A nanobody against the DNA mismatch repair protein MutS

The starting design is a nanobody that lies across a loop near the N-terminus of a bacterial MutS sequence and reaches onto a neighboring helix. Every structure and outcome described here is a model's prediction, plausible but untested by experiment. Residues are numbered sequentially along each chain, not by an antibody scheme.

Target: MMNNIAKFLINGTLDLHTFHPSDVKALVPDYLIECKKIGIYDVRIIHGKGTGVLRGIVHSVLSELSYVAHFQLAGESEGAWGATLVTLKRIASP

Starting nanobody: QVQLQESGGGLVQAGGSLRLSCAASGSISSIYGMGWYRQAPGKQREFVAISYGSFKFYAGSVKGRFTISRDNAKNTVYLQMNSLEPEDTAVYYCNVVTETNDYWGQGTQVTVSA

Computed backbone of the complex, before any changes:
């Protein structure tokens, strides 16, 4: 299978499959801000099951963001690819 | 039925610059994102840069050296590549994302000699 590059859209689902782990720390906050700007407050971040390194980076980043209300790991049976569900705070400014 | 025409690749010495262009034509309804990926021999295709509306994001390995820009009237994306290094040698692929599909260019070779 030669084509495994996920389509990038600001639509509430971020697939990290094609990004280097070193870029994830910068990408996740920026993606969430863009989602919030267009009224998307429930975001799914697909990081895969792998060794858990990418998941750890994602959870560490999310825990530091003031505009994140909460997040939780999606069930393994429901998200065979490993995902984190993120709920963003409703914006009153900017 | 979208056609992508890439140009601007070539051979350059380390420290040099190149500007890649990718023009999209055909049955284009709505383009959400335009970007660049690259693939060196024996490696997987990797993300380089994307322009999606007003949003821009760069791979860490190129940030500060590469600049992505778009001309929406011409459905064209550009990649200005400065301070090129031998590890930037790759086939560079244009990627165009619509709501329903994504499209890939044929690739343009960039070779950076020491």
């Amino acid at each position: 299978m030669m084509n495994n590059i996920a389509k990038f859209l600001i639509n509430g689902t971020l697939d990290l499959h094609t990004f280097h782990p070193s870029d994830v720390k910068a990408l996740v906050p920026d993606y969430l801000i863009e989602c919030k700007k267009i009224g998307i407050y429930d975001v799914r971040i697909i990081h895969g099951k792998g060794t858990g390194v990418l998941r750890g980076i994602v959870h560490s980043v999310l825990s530091e963001l003031s505009y994140v209300a909460h997040f939780q790991l999606a069930g393994e049976s429901e998200g065979a690819w490993g995902a984190t569900l993120v709920t963003l705070k409703r914006i009153a400014s900017p | 039925q979208v056609q992508l025409q890439e140009s601007g690749g070539g051979l350059v010495q380390a420290g040099g610059s190149l500007r890649l262009s990718c023009a999209a034509s055909g049955s284009i309804s709505s383009i959400y994102g335009m970007g660049w990926y690259r693939q060196a021999p024996g490696k997987q295709r990797e993300f380089v840069a994307i322009s999606y509306g007003s949003f821009k994001f760069y791979a860490g390995s190129v940030k500060g050296r590469f600049t992505i820009s778009r001309d929406n009237a011409k459905n064209t994306v550009y990649l200005q590549m400065n301070s090129l290094e031998p590890e930037d040698t790759a086939v560079y692929y244009c990627n165009v994302v619509t709501e329903t599909n994504d499209y890939w260019g044929q690739g343009t070779q960039v070779t950076v000699s020491a």

The nanobody's framework residues Tyr37, Arg45 and Trp104 surround the target's Ile5. CDR3 runs along target Lys7 and Leu9, while CDR2 covers target Phe8 and Ile10 and rests two phenylalanines on the helix spanning Asp23 to Glu34. All substitutions are in the nanobody, and each mutant is built on the running best and compared with it.

The first mutant is Y52Q. Tyr52, in CDR2, packs against the target's Phe8, Leu9 and Ile10 and hydrogen-bonds to the Ile10 backbone. Predicted affinity falls. Glutamine keeps the hydrogen bond but no longer reaches Phe8, and a new backbone bond between nanobody Phe47 and target Thr18 apparently does not make up for the lost aromatic contact.

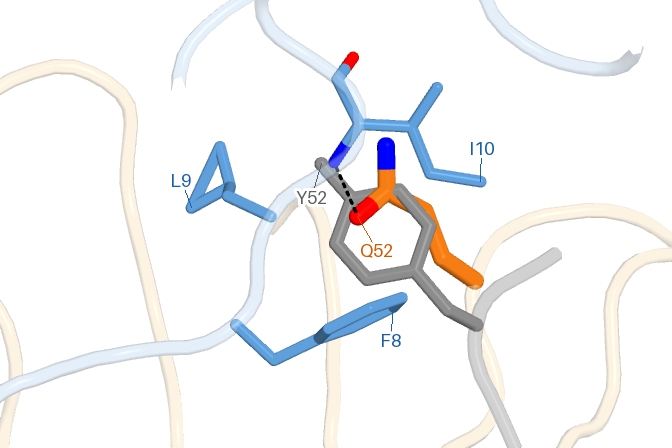
Y52Q beside target Phe8, Leu9 and Ile10, with the old side chain gray, the new one orange and the target's residues blue. Here and below, any dashes link polar atoms that lie close in one sampled model; the text counts only contacts that most of the models share.

Next, Y52Q is combined with Y32T and F57A. Tyr32 lies on target Leu9, and Phe57 on target Phe19, Asp23, Ala26 and Leu27. This mutant ranks far lower, and the model cannot place it reliably. Removing three aromatic rings at once probably strips away too much nonpolar surface.

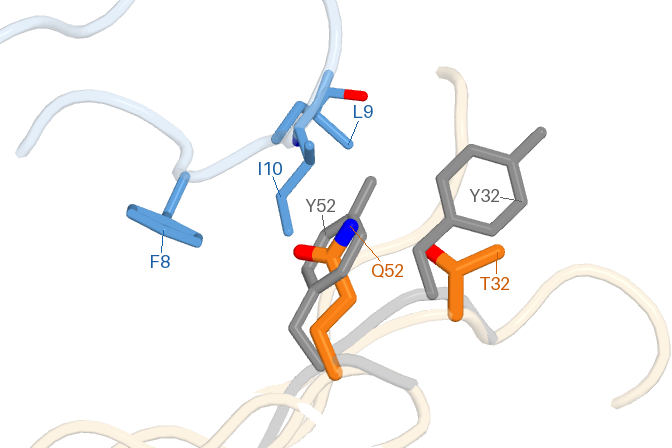
Y52Q and Y32T laid onto the earlier pose, near target Phe8, Leu9 and Ile10.

Another mutant carries I50W, V97Y and E99Q. Ile50 contacts target Phe8, Val97 packs on target Lys7 and Leu9, and Glu99 grazes that same pair. It is predicted to bind much more weakly, with no convincing pose. Large rings may not fit where compact side chains sat, though the three effects cannot be separated here.

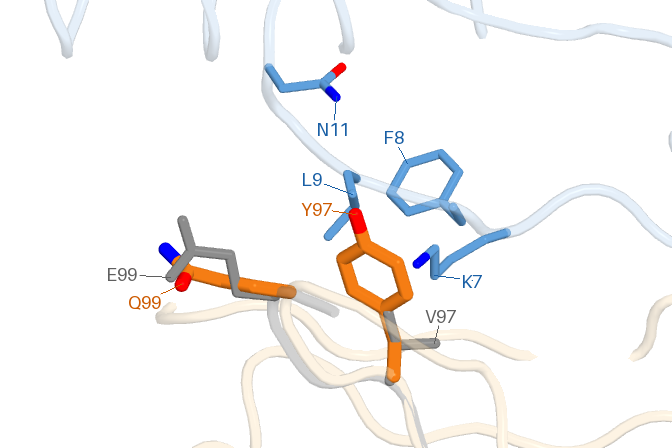
V97Y and E99Q laid onto the earlier pose, near target Lys7, Phe8, Leu9 and Asn11.

S54N alters a CDR2 serine that only brushes the target's Glu34. The substitution is predicted to be harmful, and the pose becomes uncertain. So slight an original contact does not explain why.

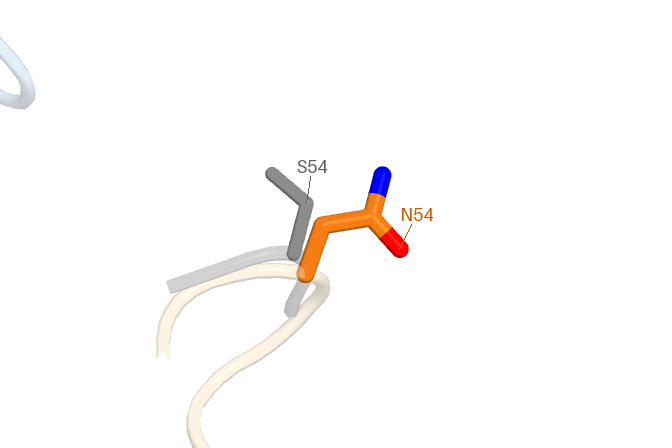
S54N, with no target residue close enough to be drawn.

A59R replaces an alanine at the fringe of the interface, just touching target Asp23. It is predicted to be harmless. Arginine could in principle pair with that acid, but it only skims Asp23 and nearby His20, while nanobody Tyr37 loses its contact with target Ile5. The starting design remains the running best.

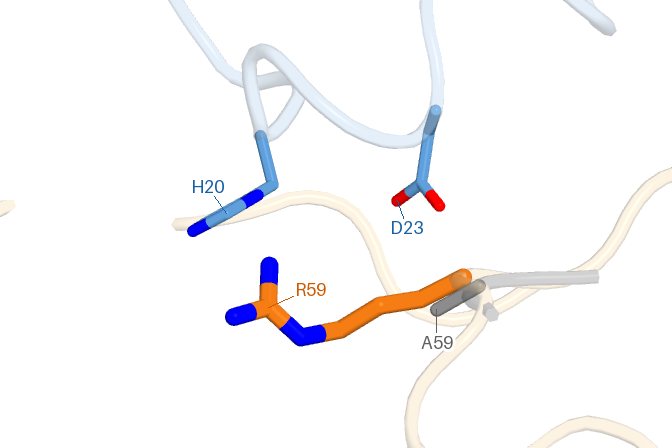
A59R near target His20 and Asp23.

I31L, T98D and D102N are then made together. Ile31 has no steady target contact, Thr98 lightly touches target Lys7 and Leu9, and Asp102 packs against Lys7. The mutant ranks higher and becomes the running best. Asp98 forms a backbone hydrogen bond to Lys7, and its negative charge may suit the lysine. Asn102 still packs there, and Leu31 makes no steady contact. Elsewhere, Tyr32 leaves target Leu9, and Tyr52 loses both target Phe8 and its hydrogen bond to Ile10. No single substitution can be credited.

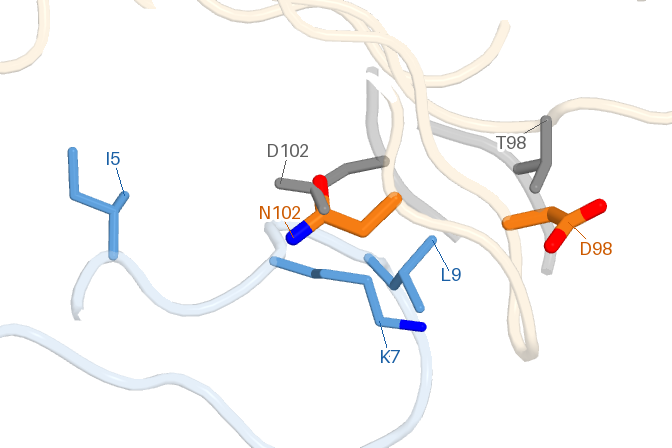
D102N and T98D near target Ile5, Lys7 and Leu9.

Y52D, F55I and F57I rework CDR2. Tyr52 now rests on target Leu9 and Ile10, Phe55 on target Phe8, Ile10, Asp30 and Glu34, and Phe57 on target Asp23, Ala26 and Leu27. Predicted affinity falls steeply. The nanobody adopts a different pose, with the new residues beside the target's Val53, Gly56 and Ile57. The aromatic rings, taken together, seem to hold CDR2 at its original site.

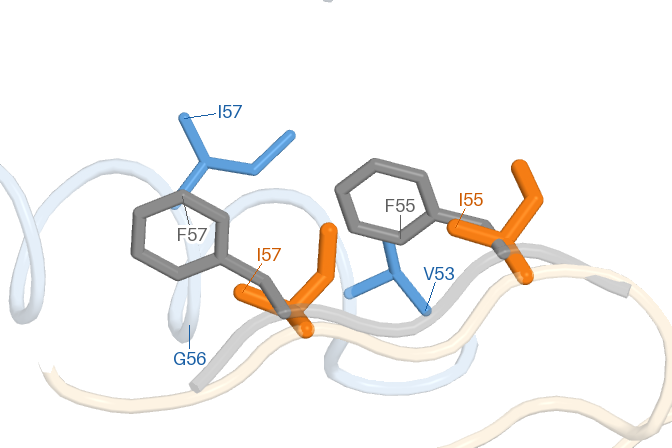
F57I and F55I, with the old binder laid onto the new pose, near target Val53, Gly56 and Ile57.

F55L changes only the ring that bridges the target's loop and helix. This mutant ranks lower. Leucine reaches the same target residues, Phe8, Ile10, Asp30 and Glu34, so the difference may lie in how fully a broad, flat ring covers them.

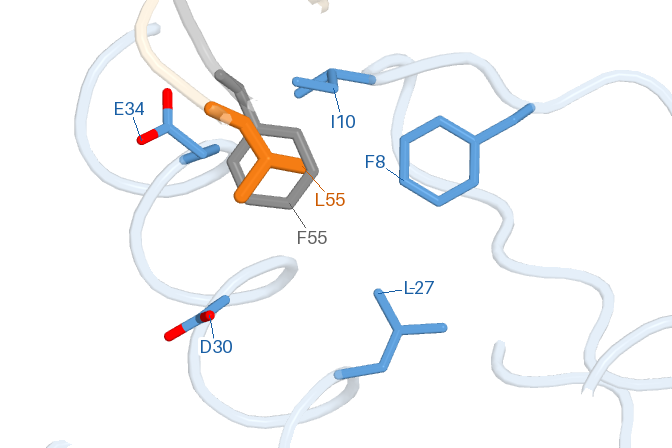
F55L among target Phe8, Ile10, Leu27, Asp30 and Glu34.

The following mutant combines G33R, V97A and D98E. Gly33 lies just within reach of target Phe8 and Leu9, Val97 packs on target Lys7 and Leu9, and Asp98 makes its backbone bond to Lys7. The set is predicted to be very harmful, and no reliable pose emerges. Arginine may crowd the loop while alanine leaves a gap against it.

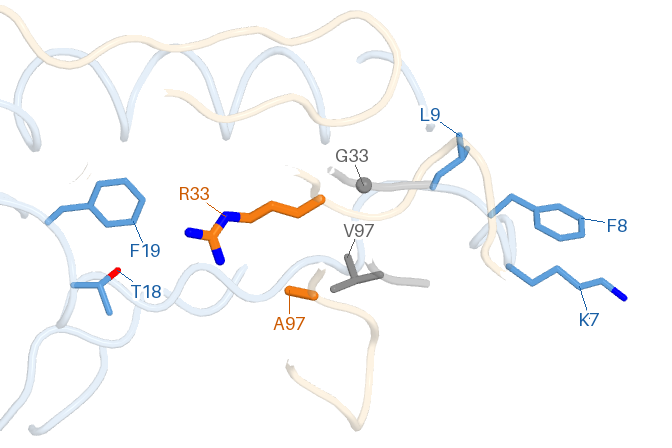
V97A and G33R near target Lys7, Phe8, Leu9, Thr18 and Phe19.

I50W is now tested alone. In the running best, Ile50 nestles against both Phe8 and Phe19 of the target. The mutant is predicted to bind far more weakly and finds no settled position. Tryptophan is probably too bulky for this space, which could by itself account for the result of the earlier mutant containing it.

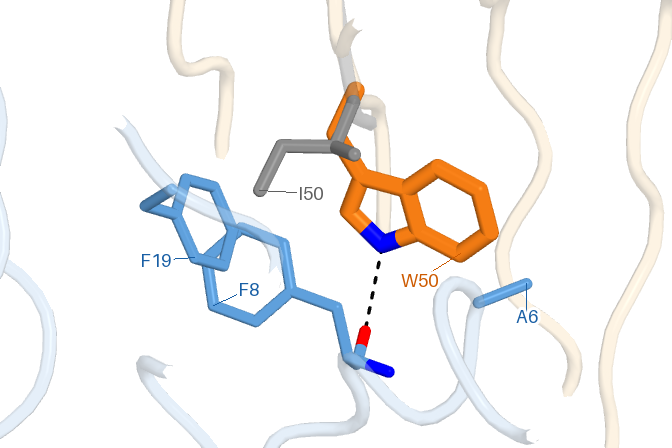
I50W near target Ala6, Phe8 and Phe19.

Y52K, F57K and A59L replace the tyrosine on target Leu9 and Ile10, the phenylalanine on the target helix and the alanine near target Asp23. The mutant ranks much lower, without a dependable pose. Although the helix carries acidic residues, lysines are likely poor replacements for rings that cover nonpolar side chains.

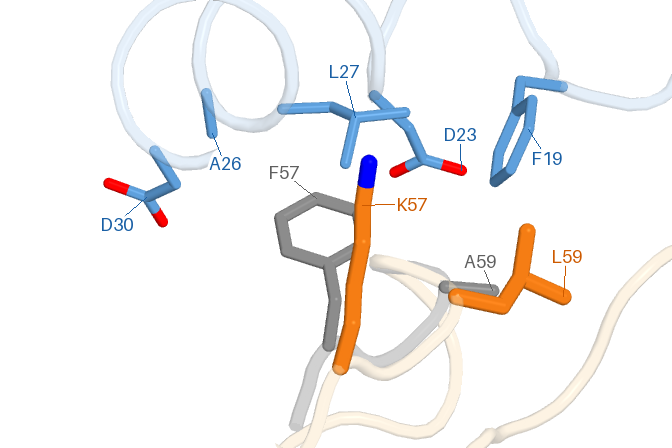
F57K and A59L laid onto the earlier pose, near target Phe19, Asp23, Ala26, Leu27 and Asp30.

D98E on its own lengthens the residue whose backbone bonds to target Lys7, keeping its charge. Predicted affinity drops. The bond disappears, and neighboring contacts shift: nanobody Tyr37 and Arg45 leave target Ile5, Asn102 leaves Lys7, and Tyr37, Asn102 and Trp104 engage target Ala6. The extra methylene appears to disturb how the nanobody lines up with the loop.

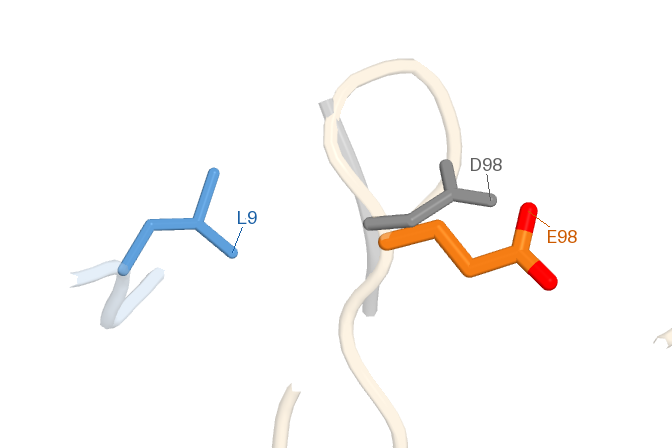
D98E near target Leu9.

Y52Q returns in the current background, where Tyr52 touches target Leu9 and Ile10 but lacks its original Phe8 contact and hydrogen bond. Here it is predicted to be helpful, and the mutant becomes the running best. Gln52 packs on Ile10 and restores the bond to its backbone, while nanobody Phe47 gains contact with target Asp23. The reversal plausibly reflects what is given up: the tyrosine was doing more in the starting design than it does here.

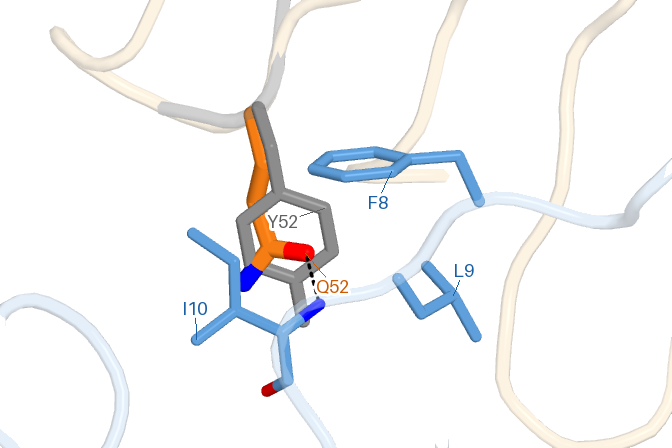
Y52Q beside target Phe8, Leu9 and Ile10.

F55W, F57L and V97T alter the two rings on the target helix and the valine on target Lys7 and Leu9. Predicted affinity falls sharply, and the model offers no trustworthy pose. A larger ring, a lost ring and a new hydroxyl in a nonpolar contact could each contribute.

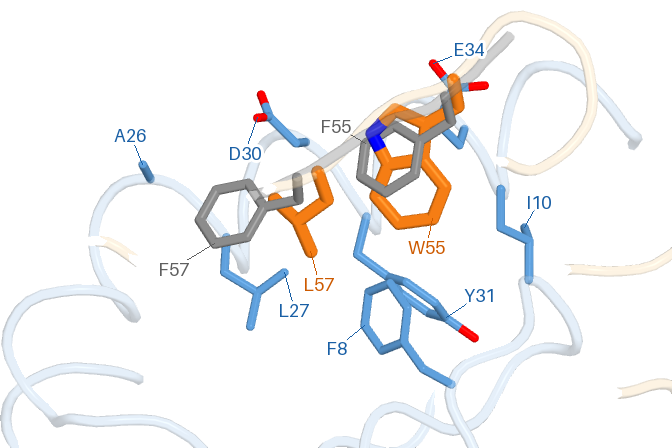
F55W and F57L near target Phe8, Ile10, Ala26, Leu27, Asp30, Tyr31 and Glu34.

E99T replaces a CDR3 glutamate that by now makes a backbone hydrogen bond to target Lys7. The mutant is predicted to bind more weakly. Thr99 keeps the bond, so the contacts give no explanation, though losing a negative charge near the lysine may matter.

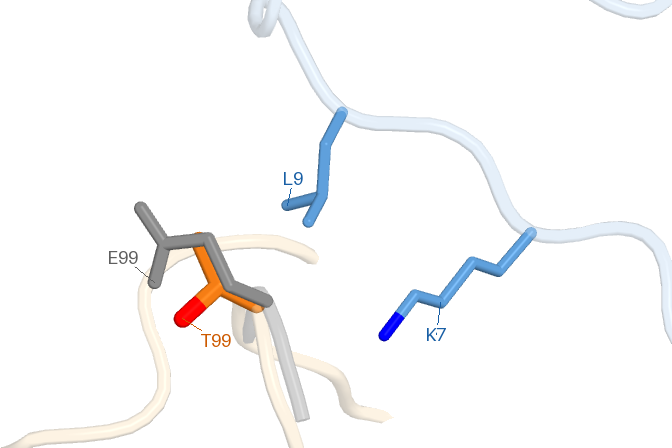
E99T near target Lys7 and Leu9.

S29T adds a methyl group to a CDR1 residue with no steady target contact. The ranking is essentially unchanged. Threonine likewise stays clear of the target, and the running best is retained.

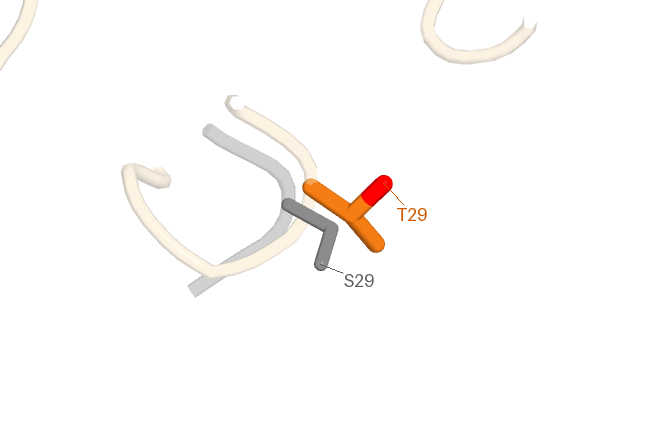
S29T, with no target residue near enough to be drawn.

S29T is then joined by G33S and N102W. Gly33 grazes target Phe8 and Leu9, and Asn102 packs on target Lys7. This mutant is predicted to bind more tightly and becomes the running best. Ser33 hydrogen-bonds to the Phe8 backbone, and Trp102 spreads over target Ile5, Ala6 and Lys7. Nanobody Leu31 now reaches target Leu9, and Gln44 and Arg45 engage target Asn4. In exchange, Arg45 leaves Ile5, Phe47 leaves Asp23, and Asp98 loses its bond to Lys7. Since S29T alone makes no difference, the gain probably comes from Ser33, Trp102 or both.

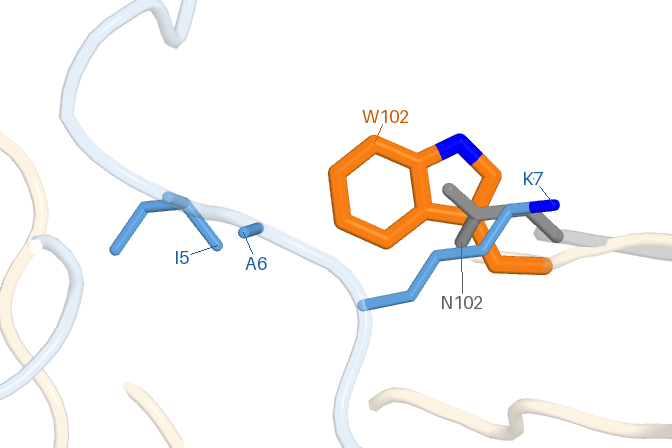
N102W against target Ile5, Ala6 and Lys7.

This is the best design overall. It carries S29T, I31L, G33S, Y52Q, T98D and D102W, ranks far higher than the start and has a confidently predicted interface.

Final nanobody: QVQLQESGGGLVQAGGSLRLSCAASGSITSLYSMGWYRQAPGKQREFVAISQGSFKFYAGSVKGRFTISRDNAKNTVYLQMNSLEPEDTAVYYCNVVDETNWYWGQGTQVTVSA

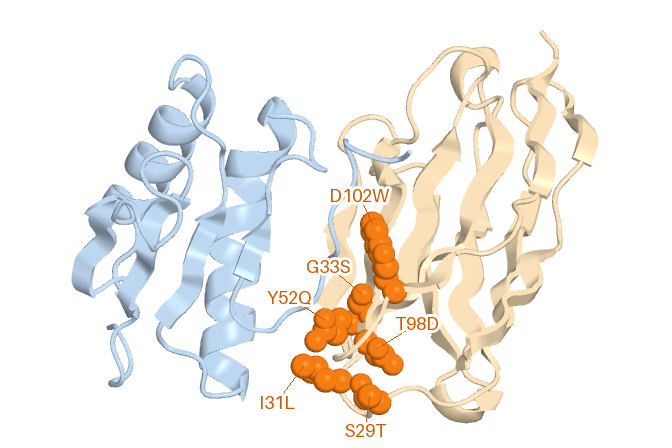
The whole final complex, with the target pale blue, the nanobody pale orange and the side chains that differ from the start as orange spheres.

For this target, the predictions favor a binder that covers the loop from Ile5 to Ile10 with nonpolar side chains and hydrogen-bonds to its backbone. In the nanobody, that means compact Ile50 against target Phe8 and Phe19, Val97 against target Lys7 to Leu9, and Tyr37, Trp102 and Trp104 around target Ile5. A small serine at 33 and a glutamine at 52 supply the bonds to the loop's backbone, although glutamine helps only in a background where tyrosine has already lost contacts. Phenylalanines at 55 and 57 carry the contact with the helix. Near target Lys7, aspartate is preferred to glutamate at nanobody position 98, and glutamate to threonine at 99, while positions 29 and 59 tolerate the single changes tried. The predictions disfavor tryptophan at 50, asparagine at 54, leucine at 55, and combinations that strip several aromatic rings from the interface or replace them with charges.